Scientist: The target is an HTH LytTR-type domain-containing protein from Bacillales.

Target sequence: MIKIVDKKLIIKKKRNIHFIPLGEVLYFEKFNHKTYVHVENKNEISLNMSLKELEIILPSNFKRTHRSFLINKELLEGLIFLNEKSYEAIFPNNKTALVVKDCLSMVMPEGVINHD

Starting minibinder: MIAEVEALIETYRRIYLEAAALLAELEAGEPDDFYDELFRRRGEPRPPPGEENEPLAAIVRRIIEVAYNIYIALLRLLRRLRQ

Modelled complex:
């Protein structure tokens, strides 16, 4: 069971219930047919919800930037060139996601404009 | 010790992300909700399915699996070392 209640991501998994403030969620990652949430200062947690489904229920600061990544742009620490089509999205705790070049505008701070 | 673990994280993180980016390109013609929307916004047709890409894609998927699992294990190790 997965819900958003009072700015918290609630994950019920087996006998455990996780209460994760959305402000601590770095990004969601699709890997090997499973979705993982990466949280500041915690180990990742698997979920039974697709990135598409998560995108529908999450606040607008979460951006789908790659087929495998749905990122919290408010916690983004940097964008590093990877290749002509992709950037690395740098997050705390040595965690990194991907942003396709077409999605750069979705994660740029207001006032920082890519003129290309 | 911590610096050494961080260097290994960087190595396997780079392998994982570069391989994931390559796989996304090799599979750009496959059914995918993200690519469906991306190409719709571009106003462009999807690339044709990359059947000739499948032998390489299979290798890249294996690289991703190995590199990802190592990278995640190293992240968990680093967190324990910092506690």
């Amino acid at each position: 069971m997965i819900k958003i209640v009072d700015k918290k991501l609630i994950i019920k998994k087996k006998r455990n219930i996780h209460f994760i403030p959305l402000g601590e969620v770095l990004y969601f990652e699709k890997f090997n047919h499973k979705t993982y949430v990466h949280v500041e200062n915690k180990n990742e947690i698997s979920l039974n919800m697709s990135l598409k489904e998560l995108e529908i229920i999450l606040p607008s600061n979460f951006k789908r930037t790659h087929r495998s990544f749905l990122i919290n742009k408010e916690l983004l620490e940097g964008l590093i060139f990877l290749n002509e089509k992709s950037y690395e999205a740098i997050f705390p705790n040595n965690k990194t996601a991907l942003v396709v070049k077409d999605c750069l505008s979705m994660v740029m701070p207001e006032g920082v404009i890519n003129h290309d | 010790m911590i610096a050494e673990v961080e260097a290994l994280i960087e190595t396997y993180r780079r392998i994982y992300l570069e391989a994931a980016a390559l796989l996304a390109e090799l599979e750009a013609g496959e059914p995918d909700d993200f690519y469906d929307e991306l190409f719709r916004r571009r106003g462009e047709p999807r690339p044709p399915p990359g059947e000739e890409n499948e032998p390489l894609a299979a290798i890249v998927r294996r690289i991703i699996e190995v590199a990802y699992n190592i990278y995640i294990a190293l992240l968990r190790l680093l967190r324990r070392l910092r506690q």

All structures and binding effects here are computed, so experiments might show something different.

What happens with aspartate in place of the binder's Phe34 and glutamine in place of Leu75?

Colleague: The mutant ranks far lower. Phe34, in helix 2, normally nestles among the target's Arg64, Thr65, His66, Arg67, Val100 and Cys103, while Leu75, in helix 3, meets target Asn94 and Lys95. With both made polar, no reliable binding pose emerges. Lost hydrophobic packing is a likely cause, at either site or both.

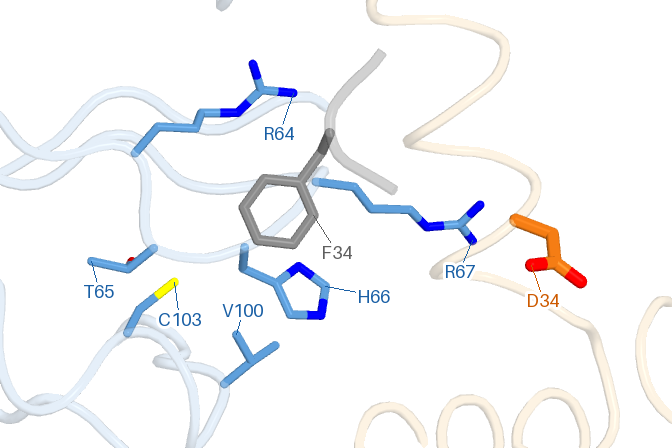
Aspartate (orange) in place of Phe34 (gray), laid onto the earlier pose, with target Arg64 to Arg67, Val100 and Cys103 in blue. In every panel, a dashed line is a polar contact in that particular model; a bond that most other predictions lack is treated as absent in the text.

Scientist: What about glycine in place of Asp32 and alanine in place of Ile72?

Colleague: That is a large predicted loss, with no dependable pose. Asp32 lies in a loop against target Arg67, and Ile72, in helix 3, grazes target His38 and Glu44. Glycine may loosen the loop, or alanine may leave a gap.

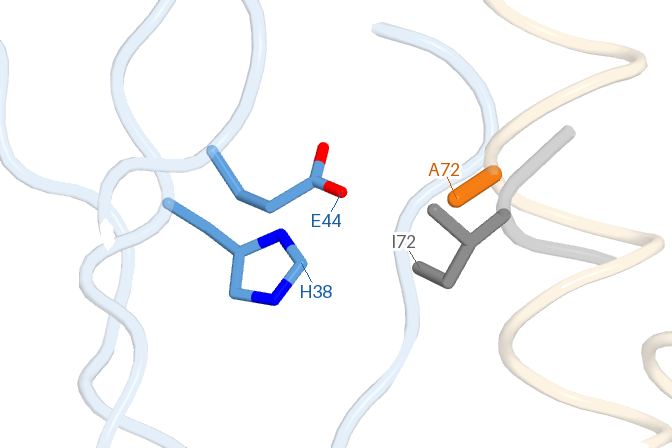
Alanine in place of Ile72, laid onto the earlier pose, near target His38 and Glu44.

Scientist: And tyrosine in place of Glu25, with asparagine in place of Ile72?

Colleague: It is expected to be a much weaker binder, and its placement is uncertain. Tyrosine cannot keep the salt bridge from Glu25, in helix 1, to target Lys85, and asparagine suits a helix less well than isoleucine. Either could be responsible.

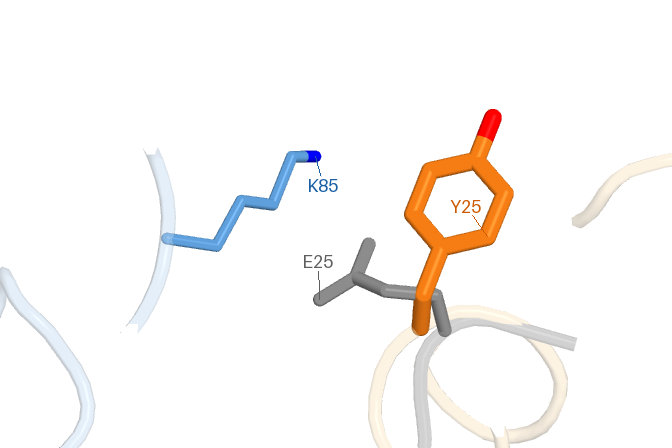
Tyrosine in place of Glu25, beside target Lys85.

Scientist: How does tryptophan in place of Phe34 do, with valine in place of Arg41?

Colleague: It underperforms badly in silico, without a convincing pose. Arg41, in helix 2, only brushes target Cys103 and Met106. Tryptophan may be too bulky for the phenylalanine site, though valine could also unsettle the helix.

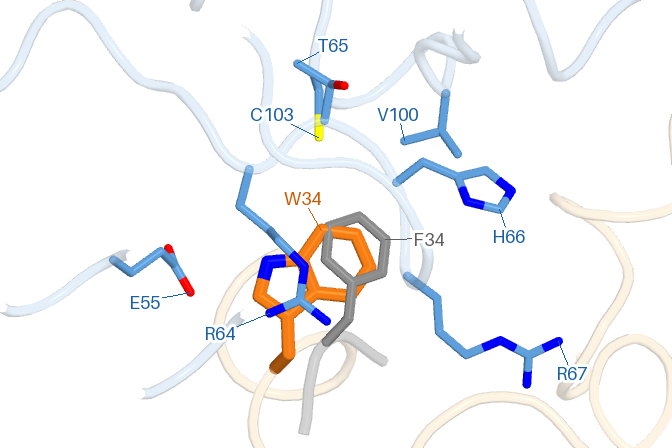
Tryptophan in place of Phe34, with target residues including Arg64, His66, Val100 and Cys103.

Scientist: What does arginine in place of Pro47 do?

Colleague: It ranks lower, and the pose becomes uncertain. This loop proline has no lasting contact with the target, so contacts don't explain the result. Its rigidity may help hold the binder's shape.

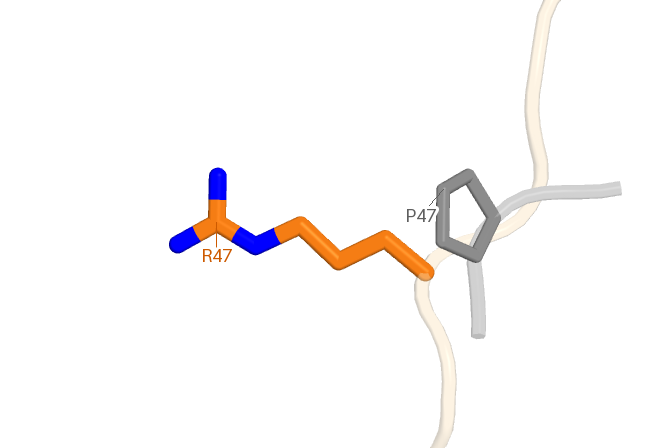
Arginine in place of Pro47, with no target residue close enough to show.

Scientist: And arginine in place of Tyr68?

Colleague: That gives a large predicted gain and becomes the parent sequence. The tyrosine, in helix 3, hydrogen-bonds to target Glu29 and rests against it and Phe31. Arginine keeps that packing, reaches target Tyr36 and forms a salt bridge with Glu29. A long, positive side chain seems well suited to an acid flanked by aromatic rings. In helix 1, Arg13 gains a hydrogen bond to the backbone of target Asn94, while Leu17 and Ala24 settle against target Phe69 and Arg67, respectively.

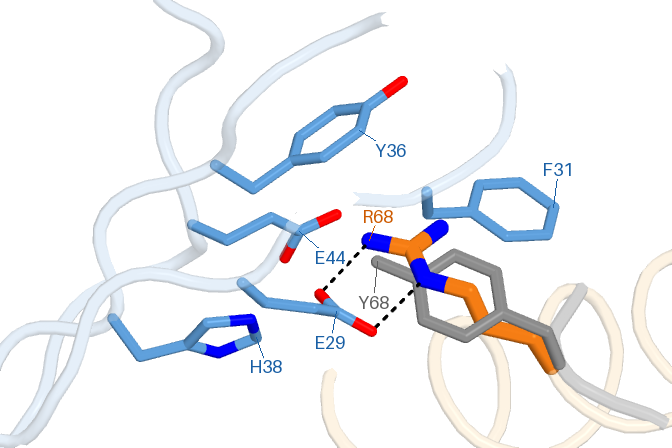
Arginine in place of Tyr68, with target Glu29, Phe31, Tyr36, His38 and Glu44.

Scientist: On that parent sequence, how does valine in place of Leu23 fare?

Colleague: It ranks far lower. Leu23, in helix 1, just reaches target Arg67, and valine makes no consistent contact. The new contacts of binder Arg13, Leu17 and Ala24 disappear, although polar contacts form elsewhere. Valine branches close to the backbone and may disturb how the helix sits.

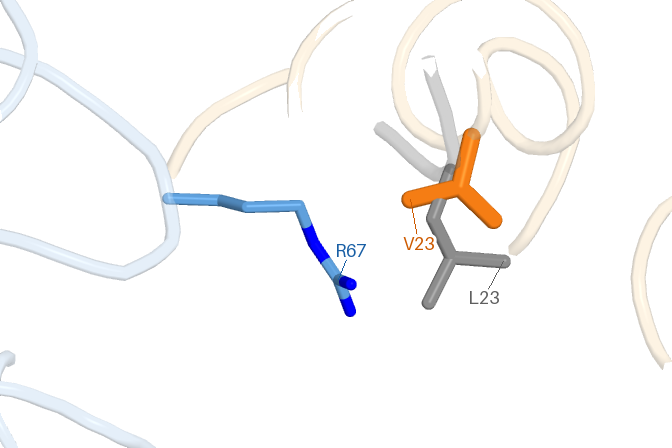
Valine in place of Leu23, near target Arg67.

Scientist: What about proline in place of Phe34?

Colleague: The predicted loss is large, and no trustworthy pose remains. Proline removes the ring that lies against the target's Arg64 to Arg67 stretch, Val100 and Cys103, and it may also distort helix 2.

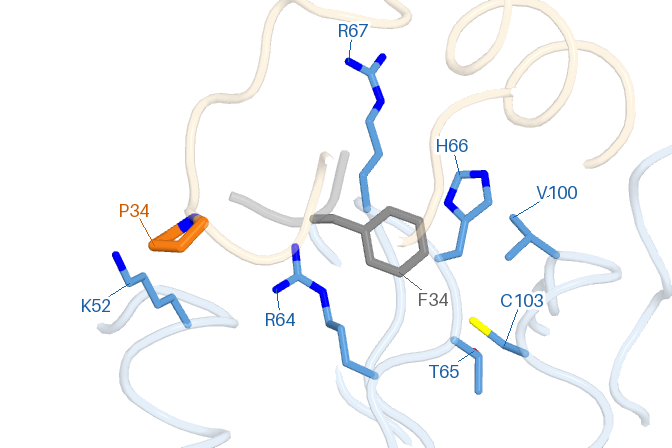
Proline in place of Phe34, laid onto the earlier pose, with target residues including Arg64 to Arg67, Val100 and Cys103.

Scientist: And tryptophan in place of Tyr71?

Colleague: This mutant underperforms in silico. In the parent sequence, Tyr71 of helix 3 hydrogen-bonds to the backbone of target Asn94. Tryptophan instead leans on target His38 and Lys95, and binder Arg13 also loses its bond to Asn94. The added packing, even with new hydrogen bonds from binder Arg79, apparently fails to compensate.

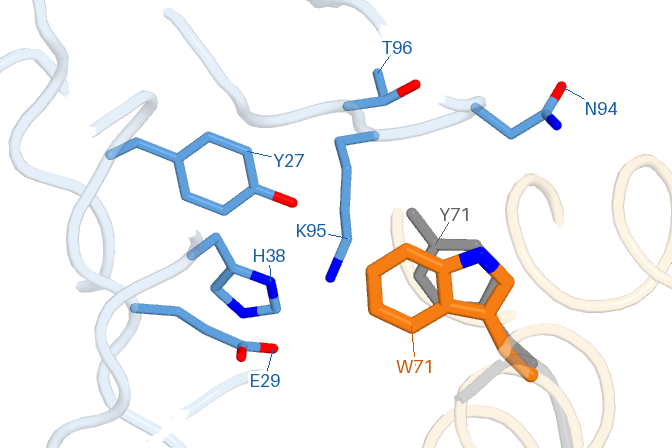
Tryptophan in place of Tyr71, with target residues including His38, Asn94, Lys95 and Thr96.

Scientist: How about glutamine in place of Leu23?

Colleague: It is expected to be a weaker binder. Glutamine skims target Arg67 much as leucine does, but binder Glu27 loses its packing against that arginine. Together with the valine result, this suggests that leucine supports the local structure despite touching the target so little.

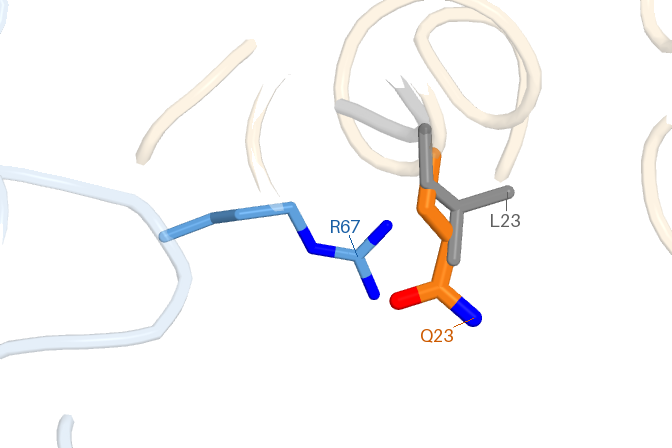
Glutamine in place of Leu23, near target Arg67.

Scientist: What comes of arginine in place of Tyr16 and leucine in place of Phe34?

Colleague: The pair ranks far lower. In helix 1, Tyr16 hydrogen-bonds to target Glu29 and touches Phe69, whereas arginine forms a salt bridge with Glu29 and bonds to the target's Thr96 backbone. Leucine retains only target Arg64 and His66 from the phenylalanine site. Binder Arg13 also trades its hydrogen bonds for a salt bridge. The thinner packing at position 34 is a plausible cause, but the substitutions can't be separated.

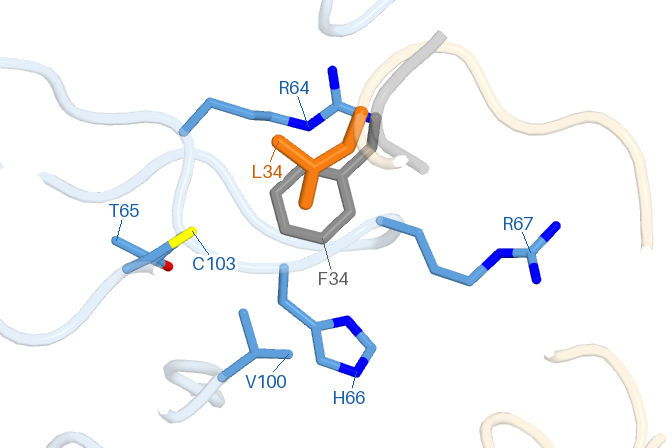
Leucine in place of Phe34, with target Arg64 to Arg67, Val100 and Cys103.

Scientist: And histidine in place of Leu38?

Colleague: That is a predicted loss. Leu38, in helix 2, lies against target Asp102, and histidine keeps the contact while adding a hydrogen bond to it. The contacts don't account for the drop, and an extra hydrogen bond is no guarantee of improvement.

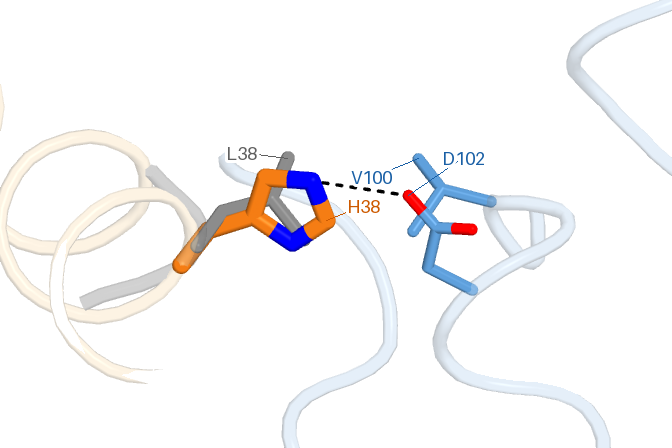
Histidine in place of Leu38, near target Val100 and Asp102.

Scientist: What about tyrosine in place of Phe34, plus phenylalanine in place of Ile64?

Colleague: It underperforms by a wide margin in silico. Position 64, in helix 3, meets target Phe31 either way. Tyrosine loses target Thr65, Val100 and Cys103, and binder Leu17 parts from target Phe69. The hydroxyl may fit poorly, although the added bulk at position 64 could contribute.

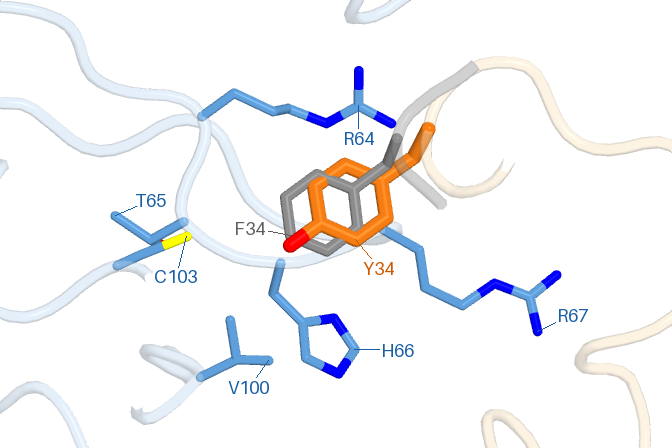
Tyrosine in place of Phe34, with target Arg64 to Arg67, Val100 and Cys103.

Scientist: How do glutamine in place of Glu18 and glutamate in place of Asp33 fare?

Colleague: They rank lower. Position 18, in helix 1, still touches target Leu82. Position 33, in helix 2, still meets target Lys52 and forms a salt bridge with Arg64. These unchanged contacts leave the result unexplained.

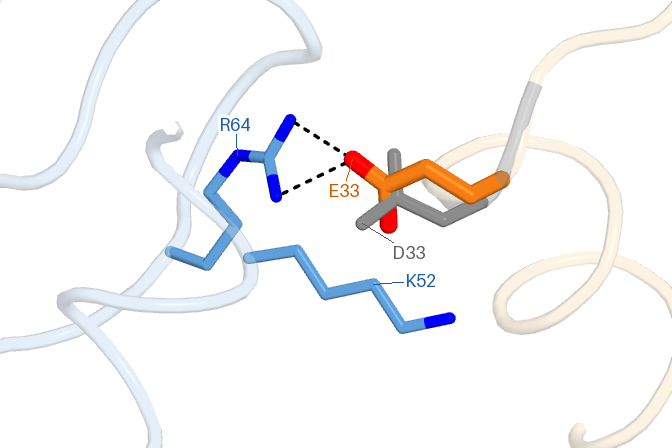
Glutamate in place of Asp33, beside target Lys52 and Arg64.

Scientist: And asparagine in place of Gly50, with methionine in place of Ile72?

Colleague: This mutant outperforms the parent sequence in silico, so both substitutions carry forward. Methionine packs against target His38 and Glu44, which isoleucine hardly reaches, and binder Arg79 gains a hydrogen bond to target Asn43. Loop position 50 has no steady contact either way. The longer, flexible methionine is a plausible explanation, but its effect isn't isolated.

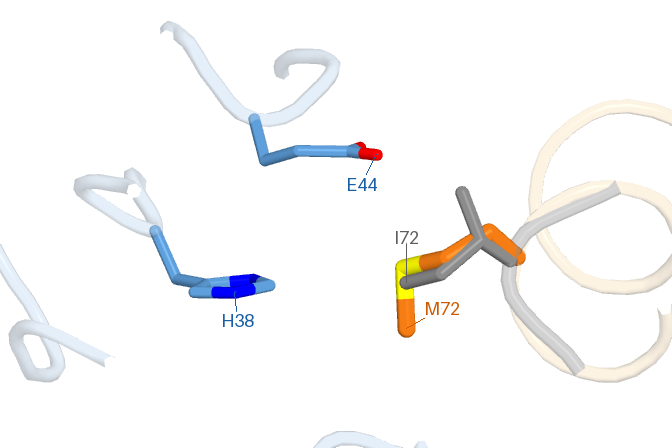
Methionine in place of Ile72, beside target His38 and Glu44.

Scientist: What about lysine in place of Glu54 and leucine in place of Arg79?

Colleague: It is expected to be a stronger binder and becomes the parent sequence. Both positions are in helix 3, but neither residue at 54 engages the target consistently. Arg79 touches target Lys42 and hydrogen-bonds to Asn43 and the Asn41 backbone, whereas leucine simply packs against Asn41 and Lys42. Binder Asp32 also slips off target Arg67. Removing a positive charge beside target Lys42 may help, though Lys54 could act through the binder's own structure.

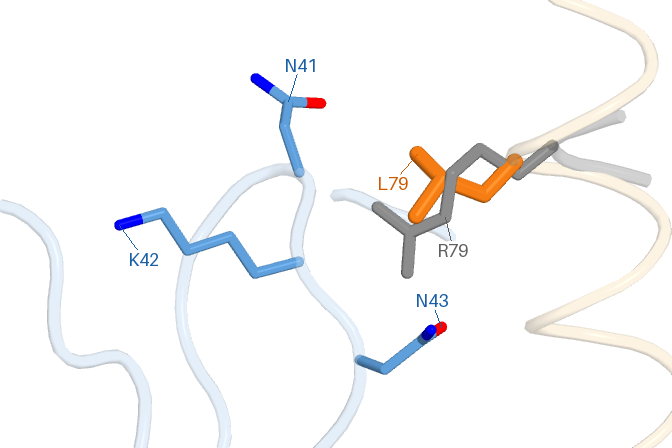
Leucine in place of Arg79, with target Asn41, Lys42 and Asn43.

Scientist: How does tyrosine in place of Met72 do?

Colleague: It ranks lower. Tyrosine keeps target His38, hydrogen-bonds to Tyr27 and touches Glu29, but gives up Glu44. Binder Arg13 loses its bond to target Asn94, and binder Arg61 comes near the like-charged target Arg67. The rigid ring may nudge the binder into a less favorable position.

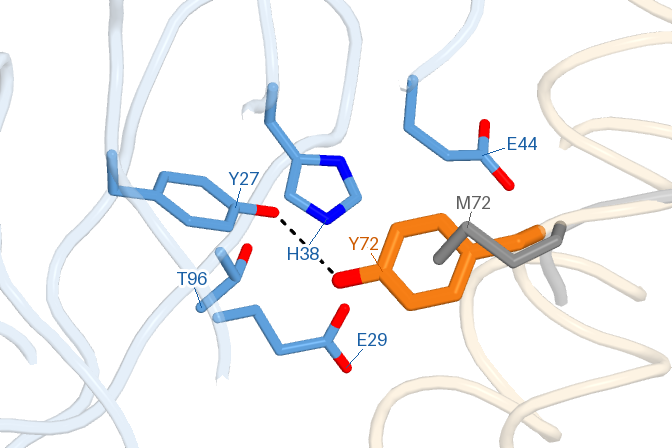
Tyrosine in place of Met72, with target Tyr27, Glu29, His38, Glu44 and Thr96.

Scientist: And valine in place of Ala20, with methionine in place of Phe34?

Colleague: The result is a predicted loss. Valine, in helix 1, firms up alanine's faint contact with target Leu98. Methionine holds target Arg64 through Arg67 but misses Val100 and Cys103, as leucine and tyrosine do. That shared pattern suggests these contacts matter, although valine may bear some responsibility.

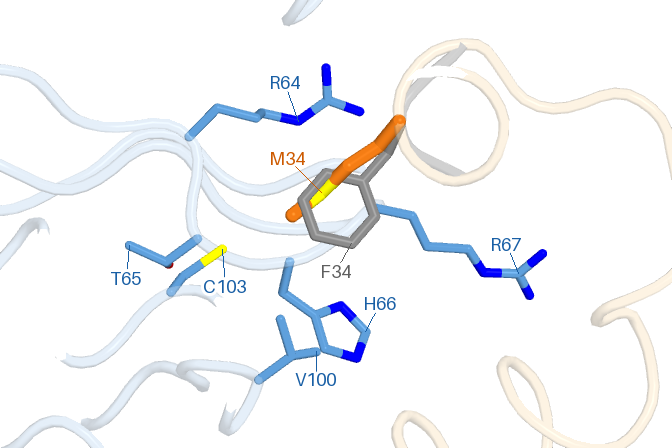
Methionine in place of Phe34, with target Arg64 to Arg67, Val100 and Cys103.

Scientist: Which design comes out best overall?

Colleague: The one carrying Asn50, Lys54, Arg68, Met72 and Leu79. It ranks far higher than the start, and its interface is predicted with confidence.

Final sequence: MIAEVEALIETYRRIYLEAAALLAELEAGEPDDFYDELFRRRGEPRPPPNEENKPLAAIVRRIIEVARNIYMALLRLLLRLRQ

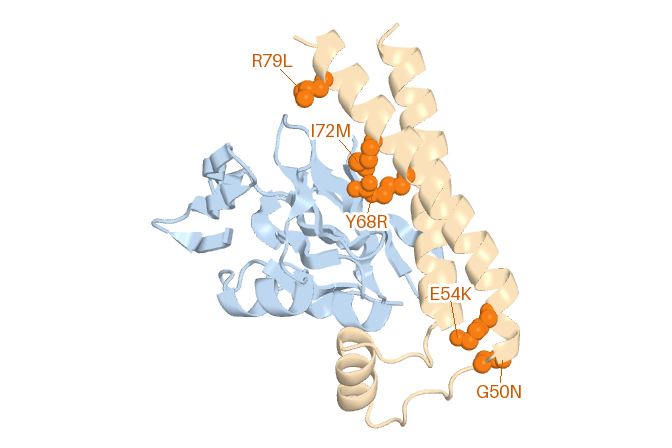
The final complex, with the target in pale blue, the binder in pale orange and the side chains that differ from the start as orange spheres.

Scientist: So what does this target want from a binder?

Colleague: The predictions favor phenylalanine at binder position 34, spanning the target's Arg64 to Arg67 stretch, Val100 and Cys103. Every mutant replacing it ranks lower, though only proline is tried alone. They also favor arginine at 68, pairing with target Glu29 beside Phe31 and Tyr36, which is the clearest gain from a single substitution.

Further along helix 3, they favor tyrosine at 71 to bond with the target's backbone, flexible methionine at 72 against target His38 and Glu44, and leucine at 79 against target Asn41 and Lys42. The gains at 72 and 79 each come with a partner substitution. The best design also keeps salt bridges from binder Glu25, Glu27, Asp33, Arg42 and Arg76, whose individual worth is untested.

The predictions argue against bulkier rings at 71 and 72, histidine at 38 and, less certainly, small or polar residues at 72. They also favor leaving Leu23 and Pro47 alone, even though these binder residues make little or no contact with the target.